Mutating a nanobody against a Flavobacteriaceae cyclase

The target is a cyclase from Flavobacteriaceae, or possibly one domain of it.

Target sequence: MAVVIVKHKVENYKKWEGFYNDDVQRRQNAGLKEIVHGRNVDSPNEVYLIFETDDAMKAREFLRDPELKEVMDEAGVLDKPEMIILEK

Starting nanobody, numbered sequentially along its chain: QVQLVQSGGGLVQAGGSLRLSCAASVRLDSIDFLGWYRQAPGKQRELVADITRGGSALYADSGKGRFTISRDNAKNTVYLQMNRLKPEDTAVYYCHAFRWGRPPDEAWGQGTQVTVSS

Folding the sequences together gives this model.
């Protein structure tokens, strides 16, 4: 069991959240179960996503999916995601 | 555009060791993920090990404790050291590089056969 923290900046949070909520199947296929998502109160376009997973390598491979990159671009993601994986 | 050229591999007895090499055409510190995949006959390609730009390595359970991914930034080369090899490690091994961009830049090596006899 690992915890995955993803951070990235978005052009518009509500627009991004709509795309994110519509893309549940891709995350489920990658074995990512959402714990919480939100934005930094001091930097409102900075989004944090927190997942749990049983397969940290599969979660890291997920970030290399070209279709995910296309969805992120359409959703207005401005930078490459930063990922931290916590081993419990 | 990233190009990857592999070397190493071959036939080895069970319990033996091999080191696979993969030379990149660009600096390794410009690549977000470097990895080794393998594909056994009749199976889907699977990720065996990867390493991030920052040096964080992860391993599939099938190779954990036996395989080590490493890199030499001066030579633009990533390695997979495989110890205590088993017949089920028999596969074609591919190195892989991915970096973010528009579009993302992804490259595969040409493949190297590893055969482990019992």
């Amino acid at each position: 069991m690992a915890v995955v923290i993803v951070k990235h900046k978005v052009e518009n949070y509500k627009k991004w959240e709509g795309f994110y909520n519509d893309d549940v199947q891709r995350r489920q296929n990658a074995g990512l179960k959402e714990i919480v998502h939100g934005r930094n109160v001091d930097s409102p376009n900075e989004v944090y996503l927190i997942f749990e997973t049983d397969d940290a390598m599969k979660a890291r491979e997920f970030l290399r999916d070209p279709e995910l990159k296309e969805v992120m671009d359409e959703a207005g993601v401005l930078d490459k995601p930063e990922m931290i994986i916590l081993e419990k | 555009q990233v190009q990857l050229v592999q070397s190493g591999g071959g036939l080895v007895q069970a319990g033996g060791s091999l080191r696979l090499s993969c030379a990149a055409s660009v600096r390794l510190d410009s690549i977000d993920f470097l990895g080794w995949y393998r594909q056994a006959p009749g199976k889907q390609r699977e990720l065996v090990a990867d390493i991030t730009r920052g040096g964080s390595a992860l391993y599939a359970d099938s190779g954990k404790g036996r395989f080590t991914i490493s890199r030499d930034n001066a030579k633009n080369t990533v390695y997979l050291q495989m110890n205590r090899l088993k017949p089920e490690d028999t596969a074609v091994y591919y190195c892989h590089a991915f970096r973010w961009g528009r579009p993302p830049d992804e490259a595969w090596g040409q493949g190297t056969q590893v055969t482990v006899s019992s």

Every structure and binding outcome here comes from prediction, and none has been measured.

1. Q: Is the F33Q+F98E variant predicted to strengthen or weaken binding to the target? A: It is predicted to weaken it greatly. In the starting binder, F33 in CDR1 rests against the target's helical residues R60 and R64, and F98 in CDR3 also lies against R64. With both rings replaced, the binder has no reliable placement. Aromatic faces stack well on arginine, and polar side chains may be poor substitutes, although the two mutations cannot be judged separately.

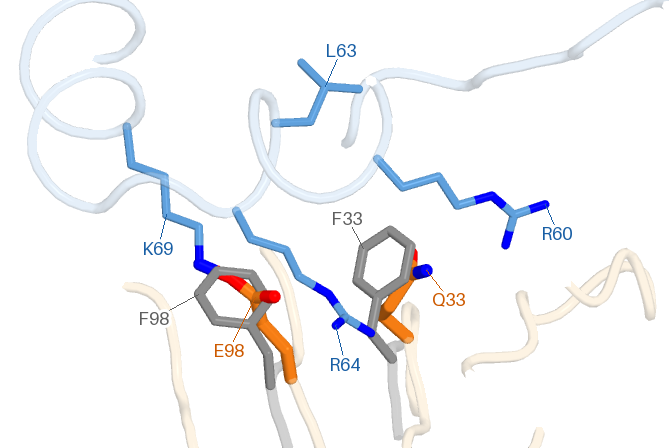
F33Q+F98E beside target R60, L63, R64 and K69, with old side chains gray, new ones orange and target residues blue. The close-ups each come from a single predicted structure, whose polar contacts are dashed; the description keeps to bonds found in a majority of the models.

2. Q: Briefly, what does R53Q+F98D do to binding? A: It impairs predicted binding. R53Q in CDR2 removes a positive charge from beside target K80, while binder D98 forms a salt bridge with target K69. Both sound helpful, but position 98 stops packing against target R64, and the binder loses hydrogen bonding from Y37 to target E61 and some contact with target R60. The new charge pairing apparently fails to repay those losses.

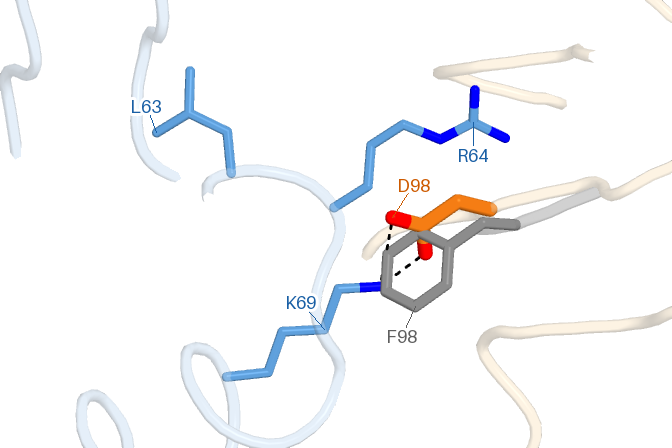
F98D with target L63, R64 and K69.

3. Q: Would you call S56T+L58I a gain or a loss for binding? A: A loss, by the prediction. In CDR2, S56 hydrogen-bonds to target R60, whereas T56 makes no lasting contact. Binder I58 still meets target M57 and R60, but no longer reaches A56 as leucine does. Both new side chains branch close to the backbone, which may fit less comfortably against this helix.

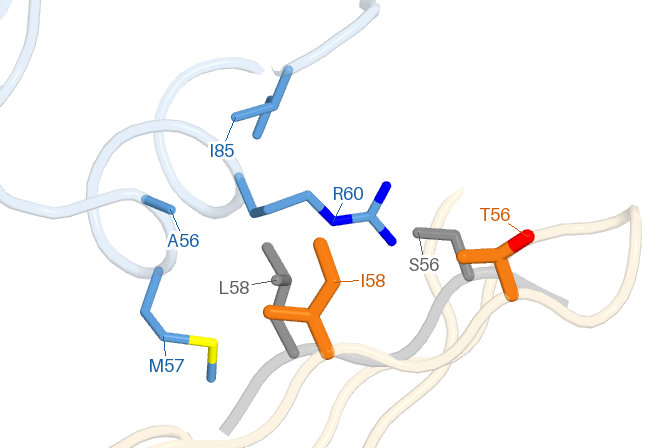
S56T+L58I with target A56, M57, R60 and I85.

4. Q: Suppose L58I+Y59F+F98D is introduced into the binder. What happens to its binding? A: It is expected to weaken sharply. No dependable complex emerges, so the new contacts are unknown. The mutations reshape the leucine lying on target A56, M57 and R60, remove the ring on target R64, and take the hydroxyl from a CDR2 tyrosine that grazes target M57. Disturbing packing at several points along one helix is a plausible cause.

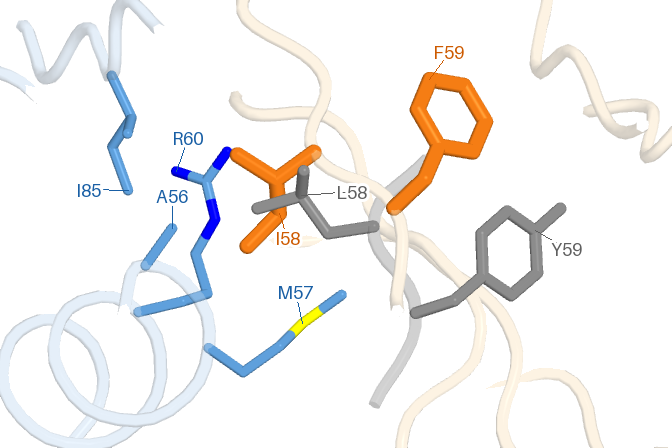
L58I+Y59F with target A56, M57, R60 and I85.

5. Q: What is the predicted binding consequence of F98Y? A: Improvement. Tyrosine keeps the ring against target R64 and adds a hydroxyl, for which no hydrogen-bond partner appears. Nearby, binder G101 gains a backbone hydrogen bond to target K69, so the benefit may come from how CDR3 settles. F98Y is carried forward, and this variant becomes the best design so far.

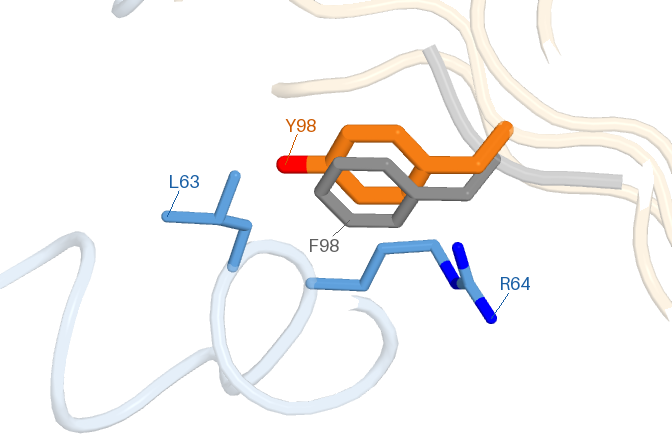
F98Y with target L63 and R64.

6. Q: Does S56W make the binder–target association less stable? A: Yes, the modelled association is less stable than in the best design so far. Binder W56 retains the backbone hydrogen bond to target R60 but loses the one made by serine's side chain. The bulky ring finds no packing in exchange, which may explain the decline.

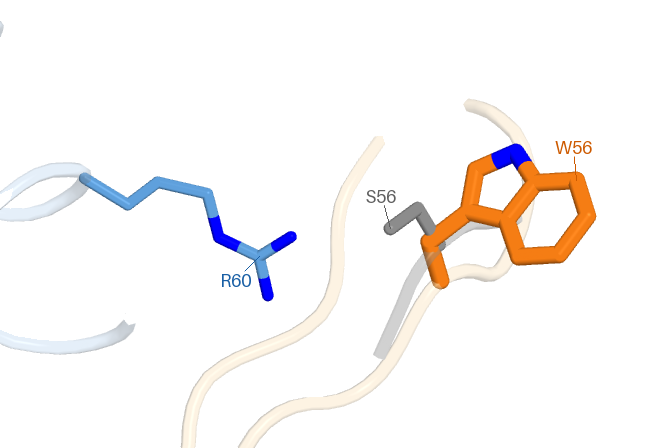
S56W with target R60.

7. Q: Is D50Y+S56Y+W100Q predicted to strengthen or weaken binding? A: To weaken it severely. The variant gives up D50 in CDR2, which forms salt bridges with target R60 and R64, along with the S56 hydroxyl that bonds to R60. It also loses W100 in CDR3, whose broad ring covers target K69 and loop residues D79, K80 and P81. No convincing binding arrangement remains, probably because both the helix and the loop lose their partners.

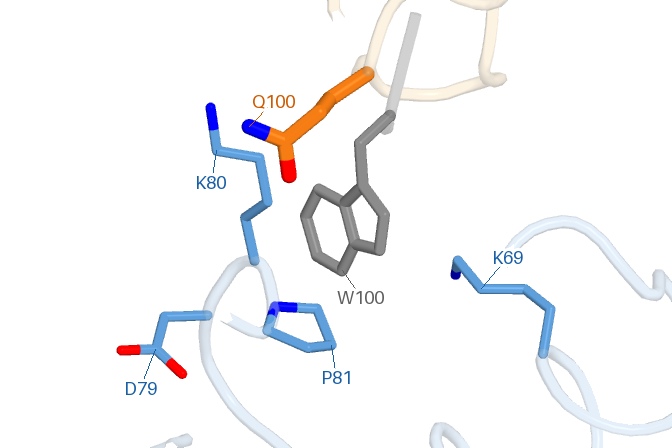
W100Q, with the variant laid onto the earlier design's pose, beside target K69, D79, K80 and P81.

8. Q: In short, how does L34I+R53S+Y98F affect binding? A: It badly impairs predicted binding. I34 in CDR1 only brushes target R64, S53 makes no lasting contact, and F98 still lies on R64. Binder D50, T52 and S56 lose interactions with target R60, although some new packing appears. Undoing round 5 probably contributes, but the contacts do not clearly account for so large a drop.

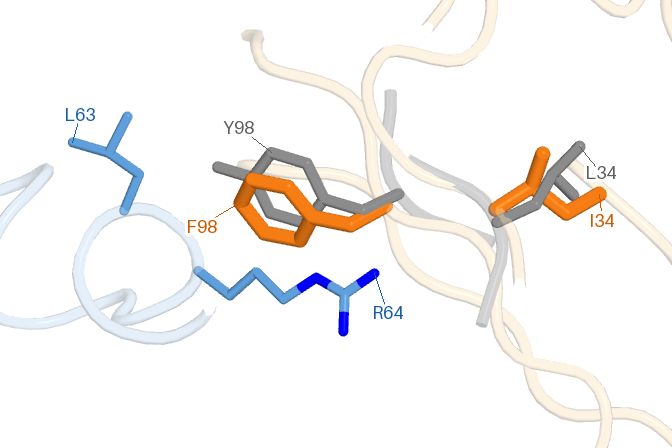
L34I+Y98F with target L63 and R64.

9. Q: In your view, is Y59W a gain or a loss for binding? A: Seemingly a loss, as computed. At this CDR2 position, tyrosine and tryptophan alike only skim target M57, and no other contact changes. The contacts leave this result unexplained.

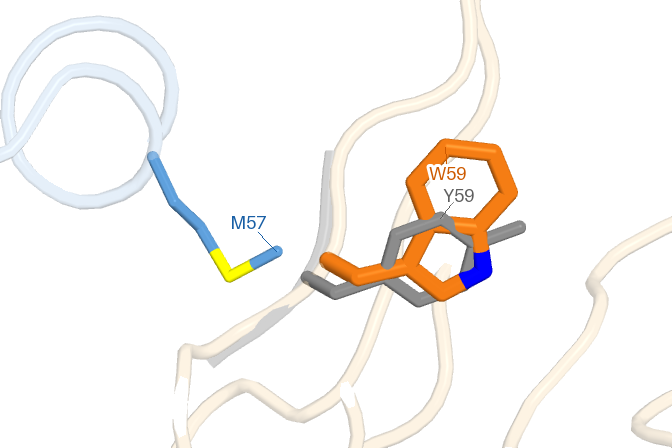
Y59W with target M57.

10. Q: Suppose the binder receives R102K+P104L. What becomes of its binding? A: It is predicted to improve. In CDR3, R102 forms a salt bridge with target D73 and bonds to the backbone of target V77 and L78, but sits near the positive target K69. K102 keeps only the V77 bond and escapes that like charge. Binder L104 extends proline's packing on target K69 to include P66. Less repulsion, more nonpolar contact or both could be responsible, and both mutations are carried forward.

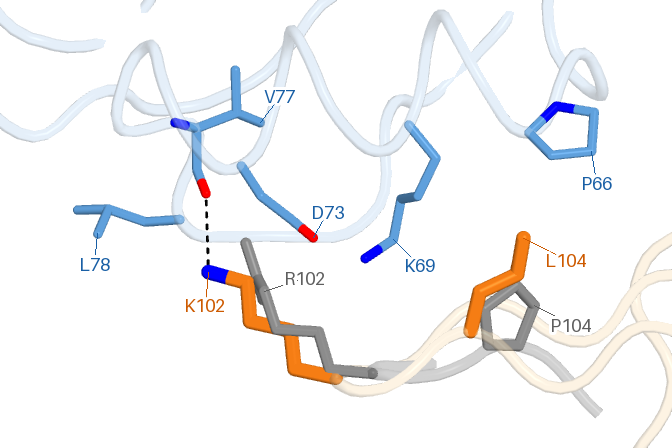
R102K+P104L with target P66, K69, D73, V77 and L78.

11. Q: How would you sum up the predicted binding consequence of R53W+S56Q+K102T? A: Steep decline. Binder W53 finds no stable partner, Q56 keeps its bonds to target R60 and reaches I85, and T102 trades the target V77 backbone for a hydrogen bond to K69. Binder W100 leaves target D79 and picks up M72. An exposed tryptophan or a poorer fit on the target loop might be costly, but these contacts offer no clear explanation.

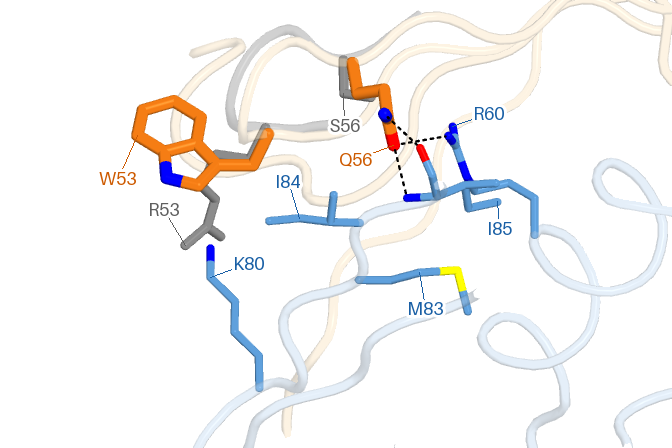
R53W+S56Q, with the old binder laid onto the new pose, beside target R60, K80, M83, I84 and I85.

12. Q: Does F33W+D50W+W100E make the association less stable? A: Yes, far less stable in the prediction, with no trustworthy placement of the binder. Tryptophans at 33 and 50 add bulk where the binder meets target R60 and R64, and remove the acid that pairs with them. Glutamate at 100 replaces the ring lying on the target loop around D79. Crowding, lost salt bridges and lost packing could all contribute.

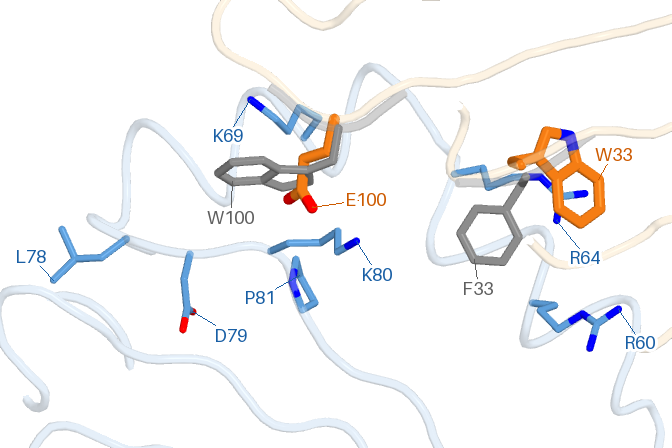
F33W+W100E, with the variant laid onto the earlier design's pose, beside target R60, R64, K69 and L78 through P81.

13. Q: Should we expect D32W+S56W+K102D to strengthen or weaken binding? A: It is predicted to weaken it greatly. W32 in CDR1 packs against target K80, P81 and M83 but forfeits aspartate's salt bridge to K80. Binder W56 leaves target R60 for I85 and E87, while D102 loses the bond to target V77 and puts a negative charge near D73. Added packing seems a poor exchange here for matched charges and hydrogen bonds.

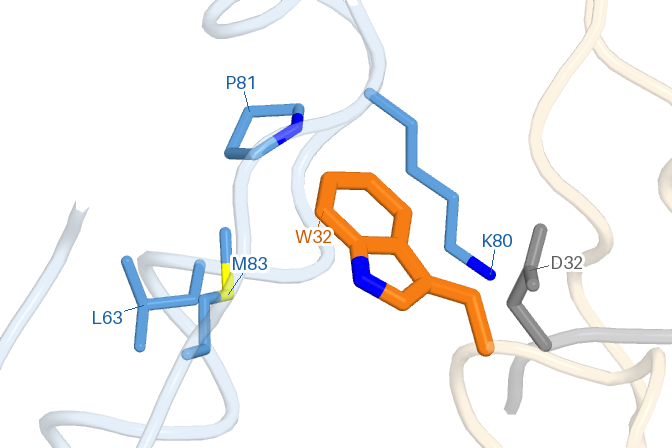
D32W with target L63, K80, P81 and M83.

14. Q: Briefly, L34M and binding? A: Essentially no predicted effect. Neither leucine nor methionine at this CDR1 position keeps contact with the target, and the two are similarly sized and nonpolar, which probably makes the swap easy to accommodate. The best design so far retains L34.

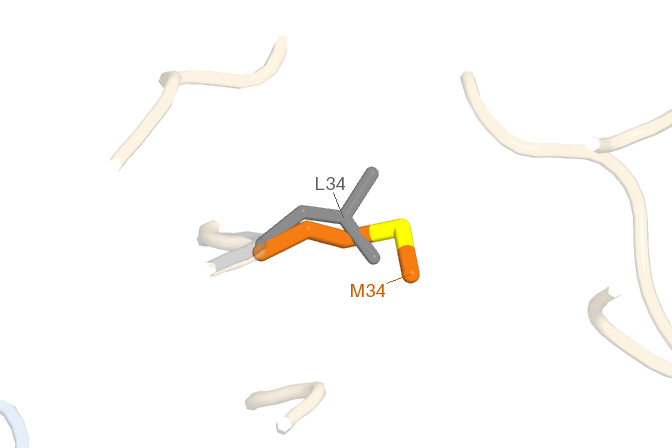
L34M, with no target residue close enough to be drawn.

15. Q: Would you judge G54D a gain or a loss for binding? A: A large predicted loss. Neither residue at this CDR2 position engages the target directly. Elsewhere, binder L47 makes more contact with the target helix, while D32 loses packing on target K80, D50 loses packing on target R64, and Y37 loses its hydrogen bond to target E61. The effect appears indirect, and its size is hard to explain from these shifts.

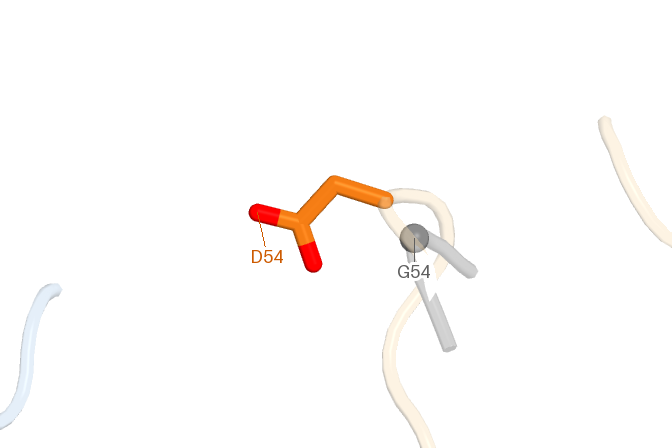
G54D, with no target residue near enough to be shown.

16. Q: Suppose G54D+H96D+E106F is introduced. What happens to binding? A: It is expected to improve. In CDR3, H96 hardly reaches target R64, but D96 forms a salt bridge with it. Likewise, E106 only grazes the target, whereas F106 packs against its P66, a good partner for an aromatic ring. In the binder's framework, Y37 switches its hydrogen bond from target E61 to R64, and A60 meets target M57. Binder D54 still has no steady contact. Since G54D alone is harmful, the gain probably comes from one or both CDR3 mutations, but all three are carried forward.

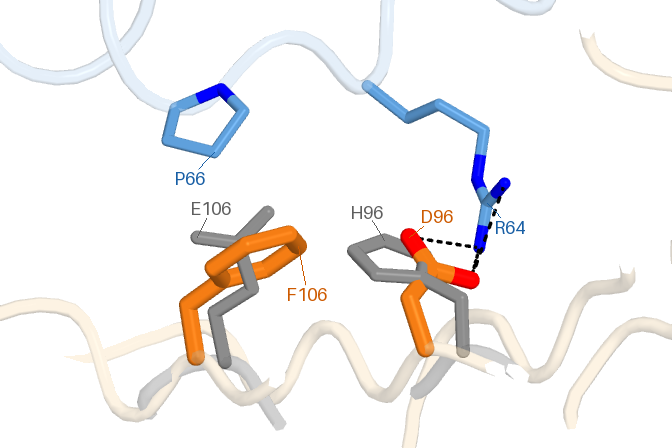
H96D+E106F with target R64 and P66.

17. Q: In a word or two, what is the computed binding consequence of L34W+L58Y? A: Sharp decline. Binder W34, like leucine, scarcely reaches target R64. Binder Y58 stays on target R60 but loses M57, and binder F33 and D50 stop packing against R60. Tyrosine may fit this patch less well than leucine, or the bulk of W34 may displace its neighbors.

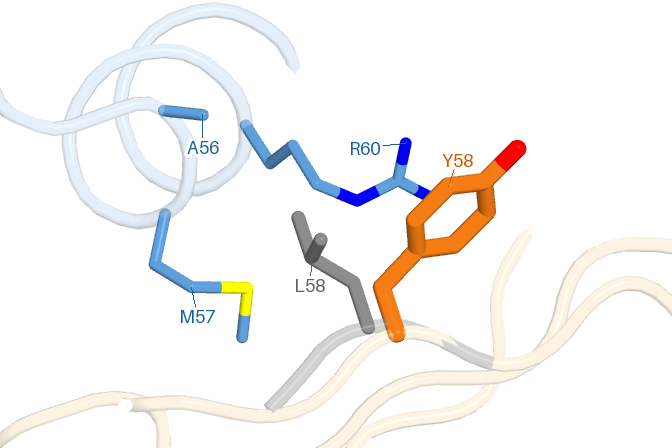
L58Y with target A56, M57 and R60.

18. Q: Does F33Q+L34W make the association less stable? A: Yes, it is predicted to be less stable. Binder Q33 packs against target R64 but no longer R60, and W34 remains marginal to the interface. Binder D50 also loses its salt bridge to R64, while D32, Y37 and T52 regain contacts. As in round 1, phenylalanine seems to suit the arginine pair better, though neither round isolates F33Q.

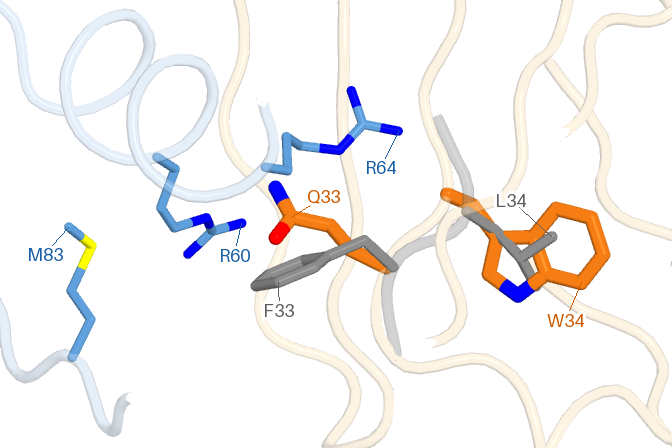
F33Q+L34W with target R60, R64 and M83.

The best design overall comes from round 16 and carries G54D+H96D+F98Y+R102K+P104L+E106F. Its interface is modelled with confidence, and its predicted binding is far better than that of the starting nanobody.

Final sequence: QVQLVQSGGGLVQAGGSLRLSCAASVRLDSIDFLGWYRQAPGKQRELVADITRDGSALYADSGKGRFTISRDNAKNTVYLQMNRLKPEDTAVYYCDAYRWGKPLDFAWGQGTQVTVSS

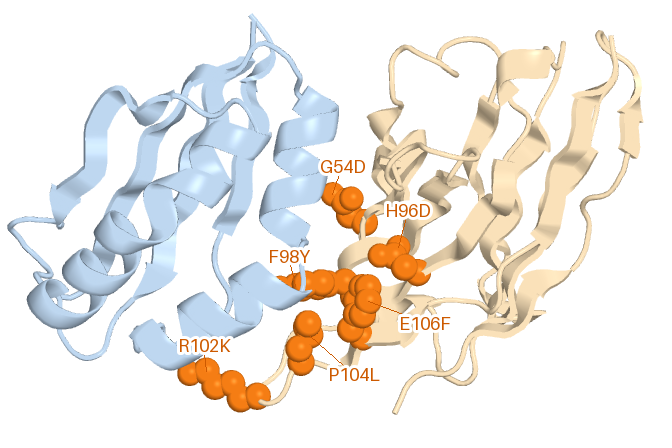
The whole final complex, with the target pale blue, the binder pale orange and side chains that differ from the start as orange spheres.

The predictions favor a binder that surrounds target R60 and R64 with both acids and rings: aspartates at binder positions 50 and 96, phenylalanine at 33 and tyrosine at 98. Of the retained mutations, only F98Y is shown to help by itself. Binder Y37, L47 and L58 support this core along the helix, with the leucines covering target M57. Farther along, the favored binder offers nonpolar L104 and F106 to target P66, lays W100 across target K69 and the D79 to P81 loop, pairs D32 with target K80, and bonds K102 to the backbone of target V77.

The predictions disfavor variants that replace the rings at 33, 98 or 100 with polar side chains, or trade the acids at 32 or 50 for bulk, although those changes are only seen alongside others. They also favor leaving S56, L58 and Y59 alone, and give no support for G54D by itself. New contacts tend not to improve predicted binding when they cost the binder its fit around the two target arginines.